# A nanobody against Donghicola phosphoglycerate kinase

Target, phosphoglycerate kinase from Donghicola (possibly a single domain): MGLDMHAMITKEPLAGEADCNPVEVEDLYSWRRHHGLHAWMKELYFMKGGTDRMFNGATVVLNAQDLDVLHIIIKASPLLETAGLYFDIPDETEILGDLEFVTLARKALADGYSVLYTSSW

Starting nanobody, numbered sequentially along the chain: QVQLVESGGGLVQAGGTLKLSCAASGSIADIFVMAWYRQAPGKQRELVASIDDDGYTYYADSVKGRFTISKDNAENTLYLRMNSLKPEDTAVYYCKALRLRGGKYDDYWGQGTQVTVSS

Here is the predicted structure of the unmutated complex.
């Protein structure tokens, strides 16, 4: 039991960017217990009209603008630590993994896929 | 605990501009997302645009490039500037606030304001 996180890709047409449930999906990336990233994904989900208040098993789509913002946040992470957020201090491995995800997700978008995030916990 | 009051709706010709306002009051400190939704006759309510407490915005594809969401934190007022209006934008527009307090999410809705775009 714990936070399991998955990015998936699909070429299936999607209606909106929250609570989409495509059938034909491929795995893109995964994380475990990356609470800072999960919190960011959850806020994005609610901004896109997501209706699952637990955000457990629900999906959110990441578009190009979202990936650009995430990339900026990842690169600014050391500056955010000086703001005193001790529980969310990222380690070097998490930062490298997040950069790898952004790279893979951008390539998927360029190849005509949609990128989705989901979690279970 | 949160009251939302919309204004600024009305009748406008196609191609016209309107600016909607939503004044928020009450226990507003824990609002982290505000949004505009709309409901046309015979259709389900749909998300139009949203903004978070950091200023990040989201727009439905049908309005992207024509509508601009913004928030005045000093006045606790949400805005929707609607340019290049089309008859298909005719709907009741609702303000929504999403609050997170003590681990619980609450939705708050305004009464709605009618926007009618004549062809």
């Amino acid at each position: 039991m714990g936070l399991d996180m998955h990015a998936m890709i699909t070429k299936e047409p999607l209606a909106g960017e929250a609570d989409c449930n495509p059938v034909e999906v491929e795995d893109l990336y995964s994380w475990r217990r990356h609470h800072g990233l999960h919190a960011w994904m959850k806020e994005l989900y609610f901004m896109k009209g997501g209706t699952d208040r637990m955000f457990n098993g629900a999906t959110v789509v990441l578009n190009a603008q979202d990936l650009d913002v995430l990339h900026i946040i990842i690169k600014a992470s050391p500056l955010l630590e000086t703001a005193g957020l001790y529980f969310d201090i990222p380690d070097e491995t998490e930062i490298l993994g997040d950069l790898e995800f952004v790279t893979l997700a951008r390539k998927a978008l360029a190849d005509g896929y949609s990128v989705l995030y989901t979690s279970s916990w | 605990q949160v009251q939302l009051v919309e204004s600024g709706g009305g009748l406008v010709q196609a191609g016209g501009t309107l600016k909607l306002s939503c004044a928020a009051s009450g226990s507003i400190a824990d609002i982290f997302v505000m949004a505009w939704y709309r409901q046309a006759p015979g259709k389900q309510r749909e998300l139009v645009a949203s903004i978070d407490d950091d200023g990040y915005t989201y727009y439905a594809d049908s309005v992207k490039g024509r509508f601009t969401i913004s928030k005045d934190n000093a006045e606790n007022t949400l805005y929707l500037r609607m340019n290049s209006l089309k008859p298909e934008d005719t709907a009741v527009y609702y303000c929504k606030a999403l609050r997170l307090r003590g681990g619980k999410y609450d939705d708050y809705w305004g009464q709605g304001t009618q926007v009618t775009v004549s062809s």

None of these binders was made or assayed; all structures and outcomes were computed.

## CDR3, Ser50 and the target's Phe46, Met47 and Arg53

With the binder mutation p.Leu98Thr, predicted binding suffered greatly. Leu98, in CDR3, had rested against the target's Phe46, and the variant could not be placed reliably on the target. Threonine is shorter and more polar than leucine, and probably covered the aromatic ring less well. The starting design remained the parent sequence, the best so far and the basis for further mutation.

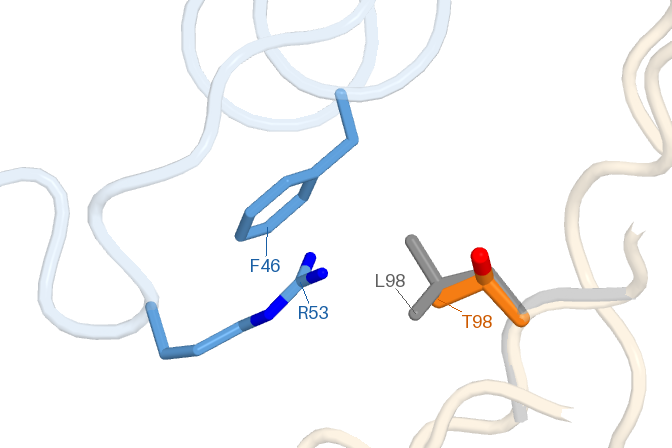
The p.Leu98Thr variant is overlaid on the parent pose, with the old side chain gray, the new one orange, and target Phe46 and Arg53 blue. Throughout, dashed lines are the polar contacts of just the one model drawn; only those that persist from model to model count as bonds in the text.

When p.Ser50Arg and p.Asp107Glu were examined together, the result was a large loss of predicted binding. The binder's Ser50 had touched target Met47 and hydrogen-bonded to its backbone, while Asp107 had formed a salt bridge with target Arg53. No dependable complex emerged. Arginine may have crowded the backbone, or the longer glutamate may have misplaced its charge.

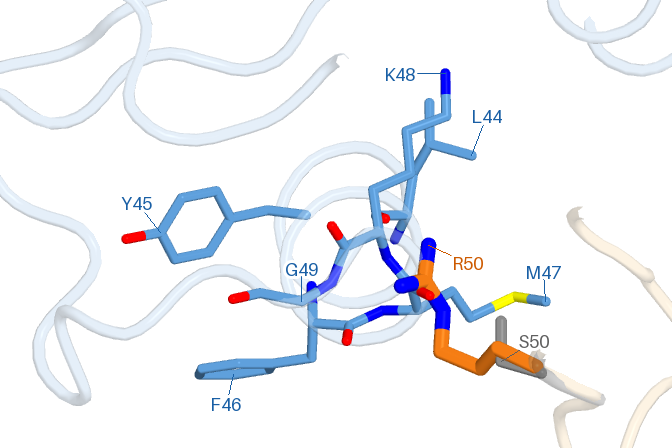
The p.Ser50Arg mutation is overlaid on the parent pose beside target residues Leu44 to Gly49.

There was reason to expect that p.Asp107Asn made binding much weaker. Asparagine has nearly the shape of aspartate but no charge to pair with the target's Arg53, and the variant's position became uncertain. This suggested that the salt bridge itself mattered.

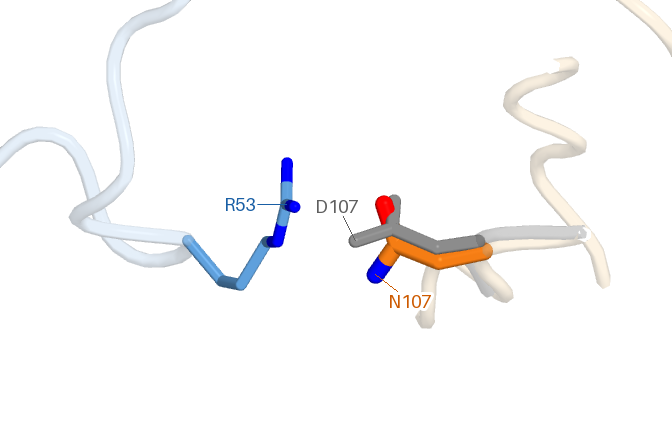
The p.Asp107Asn mutation is set in the parent pose near target Arg53.

Together, p.Arg99Leu and p.Tyr105Ile were predicted to render the binder more potent at binding the target. Binder residue 99 made no lasting contact in either form. Tyr105 had hydrogen-bonded to target Lys42 and lain against Lys42, Phe46 and Arg53, whereas isoleucine kept only the Phe46 and Arg53 contacts. A compact hydrocarbon may have suited that ring and the arginine's aliphatic stem, although neither mutation could be credited separately. Both entered the parent sequence.

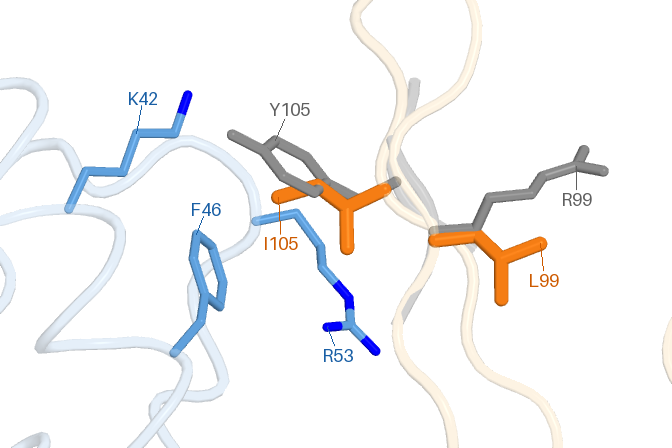
The p.Tyr105Ile and p.Arg99Leu mutations are shown with target Lys42, Phe46 and Arg53.

## The loops along the target helix from Lys42 to Lys48

Computed binding after p.Asp52Leu was stronger. Asp52, in CDR2, had touched the target's Met47 while holding its negative charge close to target Glu43. Leucine kept the methionine contact, and the binder's Tyr56 gained one with target Leu44. Relief of charge repulsion was a plausible cause, and Leu52 was carried forward.

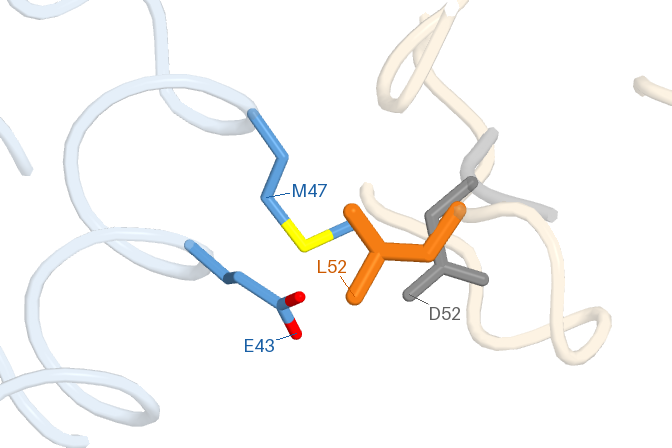
The p.Asp52Leu mutation is shown with target Glu43 and Met47.

The variant combining p.Leu52Tyr and p.Tyr56Ser was expected to be far less able to bind. Leu52 had touched target Met47. Tyr56 had spread across target Leu44, Met47, Gln65 and Val69, with hydrogen bonds to Gln65 and to both the side chain and backbone of Asp66. The variant found no convincing orientation. Serine could hardly have spanned that surface, though a bulky ring at 52 may also have interfered.

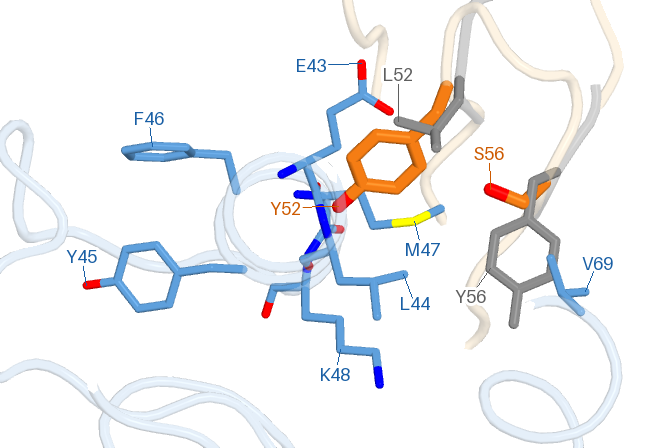
The p.Tyr56Ser and p.Leu52Tyr mutations are overlaid on the parent pose beside target Glu43 to Lys48 and Val69.

With p.Leu98Tyr and p.Ile105Pro, modelled binding suffered severely. Both original side chains had leaned on the target's Phe46, and no trustworthy contacts could be assigned to their replacements. Tyrosine may have been too large, and proline, which restricts the backbone, may have reshaped CDR3.

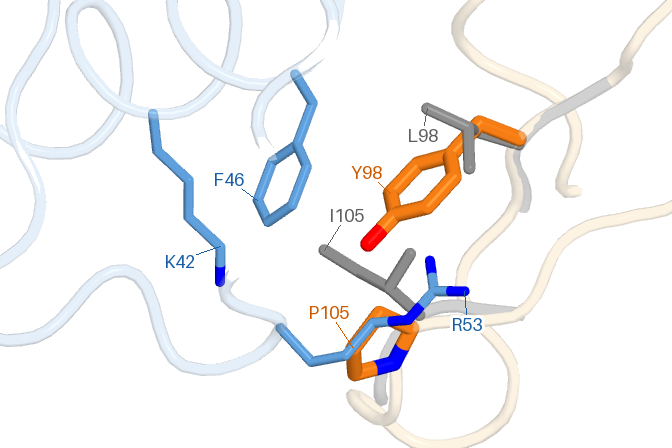
The p.Ile105Pro and p.Leu98Tyr mutations are set in the parent pose with target Lys42, Phe46 and Arg53.

For p.Val33Ile with p.Ile105Val, the computed result was a large loss of binding relative to the parent sequence. Val33, in CDR1, had met the target's Met47, and Ile105 its Phe46. Although one side chain grew by a single carbon and the other shrank by one, the binding mode became uncertain. At least one site apparently required a particular shape as well as hydrophobicity.

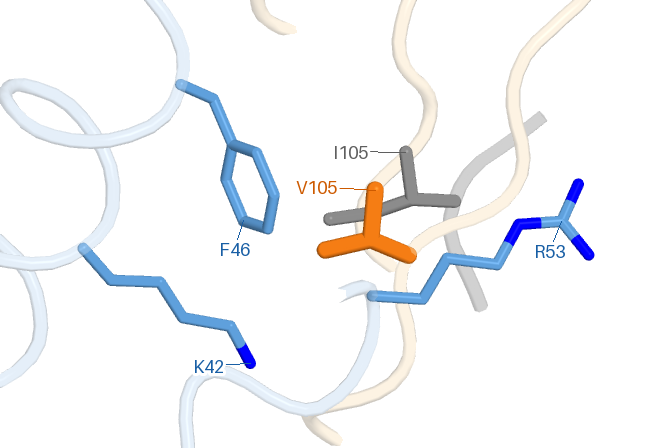
The p.Ile105Val mutation is shown with target Lys42, Phe46 and Arg53.

There was reason to expect that p.Leu52Asp and p.Ile105Tyr, which restored two starting residues, made binding much weaker. Asp52 still touched target Met47 but again brought a like charge near Glu43. Tyr105 lay against target Lys42 and Phe46, without its earlier hydrogen bond, where isoleucine had touched only Phe46 in this parent. Since the variant differed from the start only by Leu99, that residue alone seemed unable to account for the earlier gains.

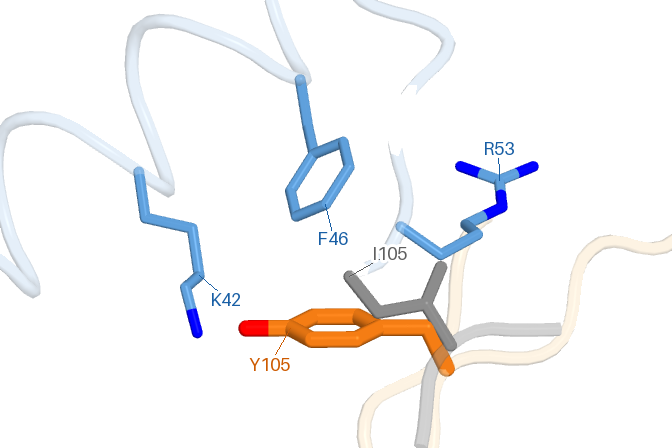
The p.Ile105Tyr mutation is shown with target Lys42, Phe46 and Arg53.

The pair p.Tyr58Arg and p.Asp107Trp was predicted to leave the binder far less potent at binding. Tyr58 had covered target Glu17, Met47 and Lys48, and Asp107 had paired with Arg53. The variant gave no reliable complex. Tryptophan could not supply a salt bridge, and arginine at 58, though it might attract Glu17, could also repel Lys48. Either mutation may have been responsible.

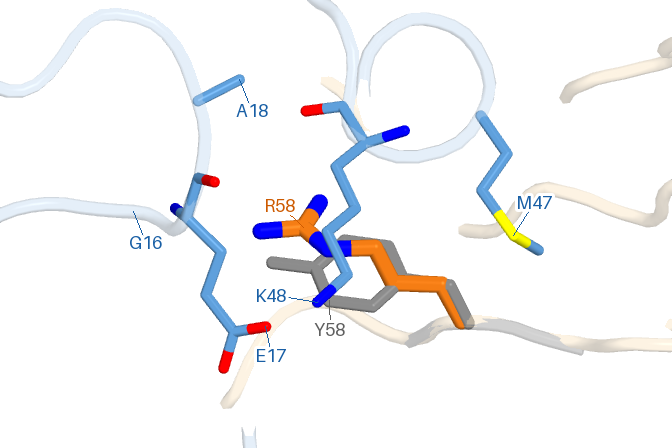
The p.Tyr58Arg mutation is overlaid on the parent pose near target Glu17, Met47 and Lys48.

Modelled binding after p.Ser50Arg and p.Ile105Asp was much weaker. Ser50 had bonded to the backbone of target Met47 and Ile105 had touched Phe46, but where the new residues would sit was unresolved. A large cation in place of serine and a carboxylate beside a nonpolar ring were both plausible liabilities.

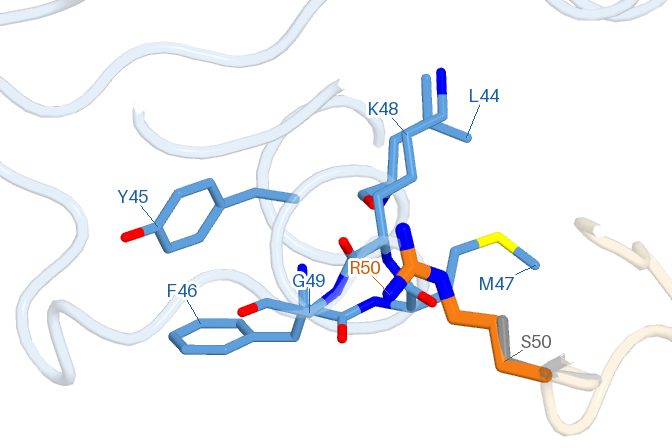
The p.Ser50Arg mutation is set in the parent pose along target Leu44 to Gly49.

## The base of CDR3 and position 52 of CDR2

The p.Asp107Val variant was expected to be much less able to bind the target. Valine offered target Arg53 neither a charge nor a side-chain hydrogen bond, and no credible arrangement was found. As with asparagine, the result pointed to a need for the carboxylate.

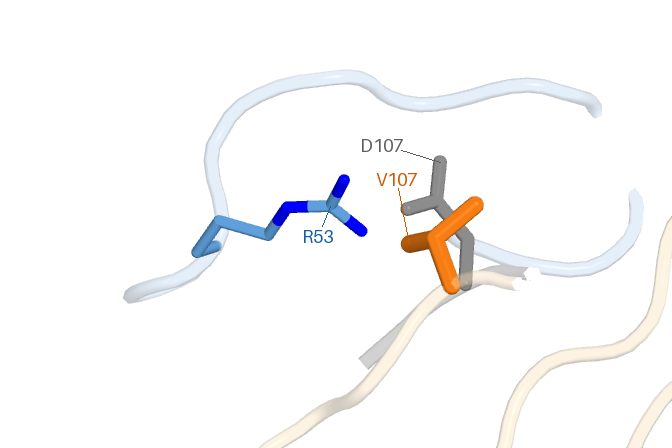
The p.Asp107Val mutation is overlaid on the parent pose beside target Arg53.

With p.Asp106Tyr, predicted binding suffered. Neither residue at binder position 106 held a steady contact with the target, but Leu98 lost its contact with target Phe46. An indirect shift in CDR3 may have been the cause. The parent sequence kept its aspartate.

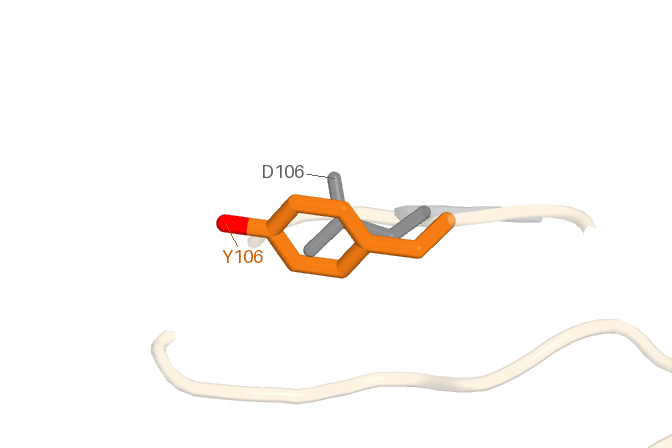
The p.Asp106Tyr mutation is shown with no target residue near enough to be drawn.

When p.Leu52Pro and p.Asp107Leu were examined together, the result was a large loss of computed binding. The parent's residues had engaged target Met47 and Arg53, respectively, whereas the variant could not be positioned with confidence. Removing the salt bridge may have been enough, so any distortion of CDR2 by proline could not be judged separately.

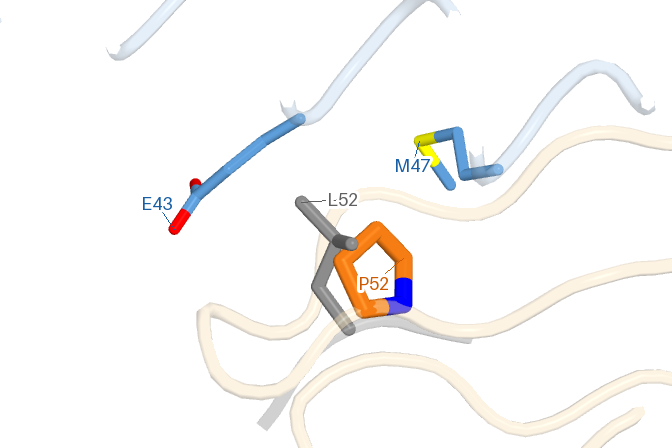
The p.Leu52Pro mutation is set in the parent pose with target Glu43 and Met47.

There was reason to expect that p.Leu52Asn with p.Asp106Tyr made binding stronger. Asn52 retained leucine's contact with target Met47, residue 106 still had no steady partner, and the binder's Tyr56 lost its contact with target Leu44. Because p.Asp106Tyr alone had been unfavorable, the gain pointed to asparagine, at least alongside Tyr106. A small neutral amide may have suited a site between Met47 and the charged Glu43, although no new contact explained the improvement. Both mutations entered the parent sequence.

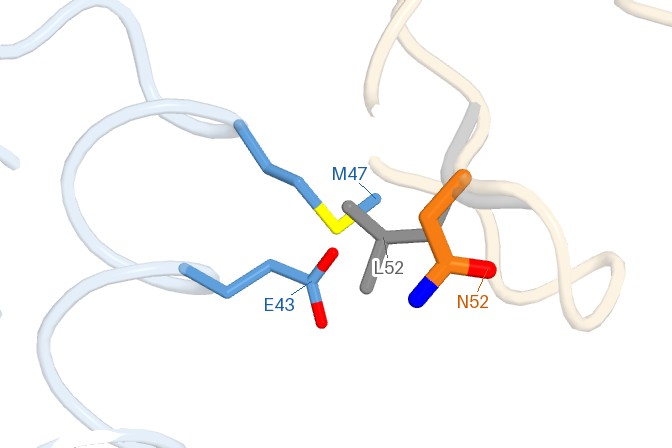
The p.Leu52Asn mutation is shown with target Glu43 and Met47.

## Ser50 and the backbone of the target's Met47

The p.Ser50Leu mutation was predicted to render the binder far less potent at binding. Serine had nestled against target Met47 and bonded to its backbone, and the variant had no well-defined place on the target. Leucine both added bulk and removed a hydroxyl, so either crowding or a lost hydrogen bond could have been at work.

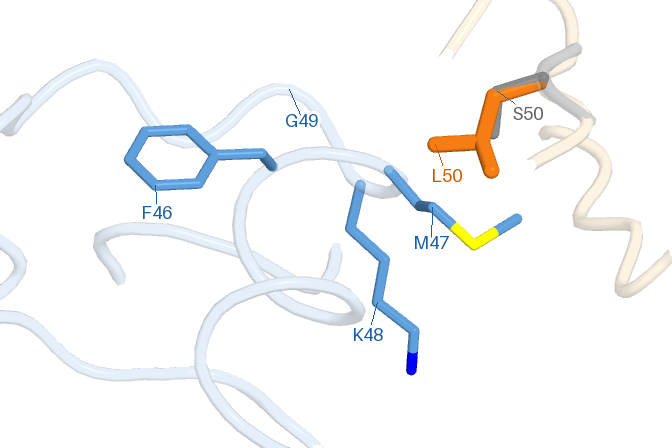
The p.Ser50Leu mutation is overlaid on the parent pose beside target Phe46 to Gly49.

Computed binding after p.Ser50Ala was much weaker. Alanine should fit wherever serine does, yet this complex was also uncertain. Bulk alone therefore could not explain the results at position 50, and the hydrogen bond to the backbone of target Met47 was the likelier requirement.

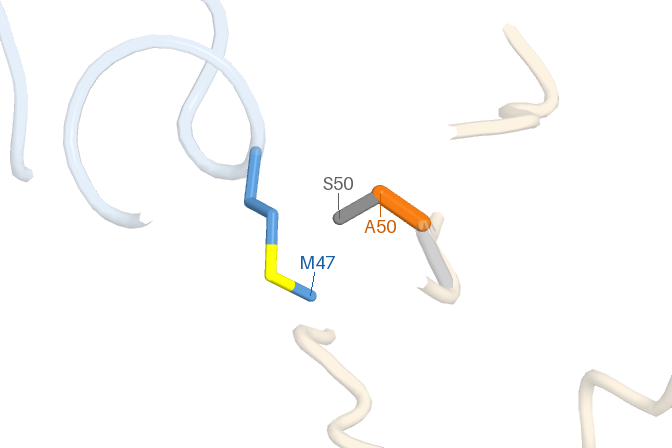
The p.Ser50Ala mutation is set in the parent pose next to target Met47.

The variant carrying p.Ser50Ala and p.Ile105Met was expected to be far less able to bind. It replaced both the hydroxyl-bearing partner of target Met47 and the isoleucine lying against target Phe46 and Arg53, and yielded no dependable structure. Since p.Ser50Ala had been so damaging alone, methionine could be said only not to have rescued it.

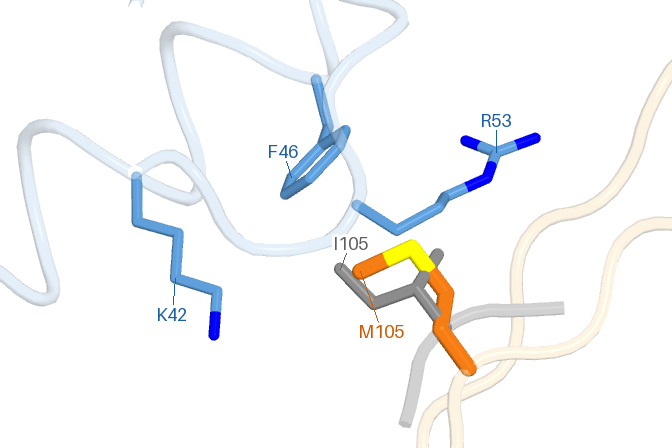
The p.Ile105Met mutation is overlaid on the parent pose with target Lys42, Phe46 and Arg53.

## The interface as a whole

The best design carried p.Asp52Asn, p.Arg99Leu, p.Tyr105Ile and p.Asp106Tyr. It was predicted to bind far better than the starting nanobody, and its interface was modelled with confidence.

Final sequence: QVQLVESGGGLVQAGGTLKLSCAASGSIADIFVMAWYRQAPGKQRELVASINDDGYTYYADSVKGRFTISKDNAENTLYLRMNSLKPEDTAVYYCKALLLRGGKIYDYWGQGTQVTVSS

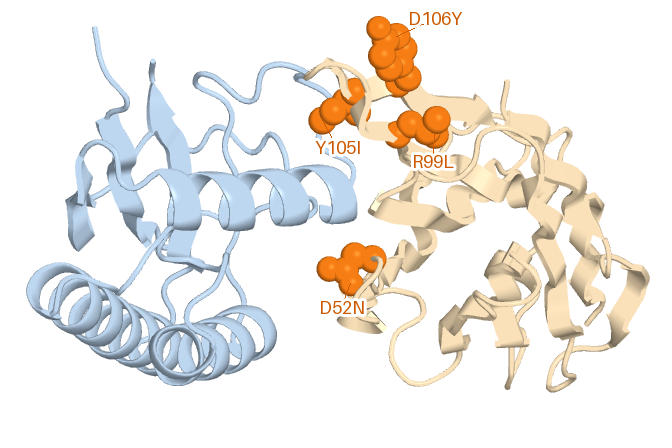
The whole final complex is shown with the target pale blue, the binder pale orange, and side chains that differ from the start as orange spheres.

The predictions favored a binder that surrounded the target's Phe46 and Met47 with closely fitting side chains. The binder's Phe32, Leu98 and Ile105 gave Phe46 nonpolar partners, while Val33, Ser50, Asn52 and Tyr56 gathered around Met47. Tyr56 also hydrogen-bonded to target Gln65 and Asp66, and the backbone of Thr57 to Gln65. Tyr58 and the framework residue Leu47 lay against target Lys48. Aromatic residues at 56 and 58 appeared worth keeping, though neither was mutated alone.

Among the binder's polar positions, the predictions favored a small hydroxyl at 50 for the backbone of target Met47, an aspartate at 107 for Arg53, and a modestly sized, uncharged residue at 52 beside Glu43. They disfavored removing that hydroxyl or that salt bridge, placing an acid near Glu43, and exchanging Leu98 for a shorter polar residue. Even a conservative pair of changes at 33 and 105 was costly in the models, so hydrophobic side chains at this interface could not be assumed interchangeable.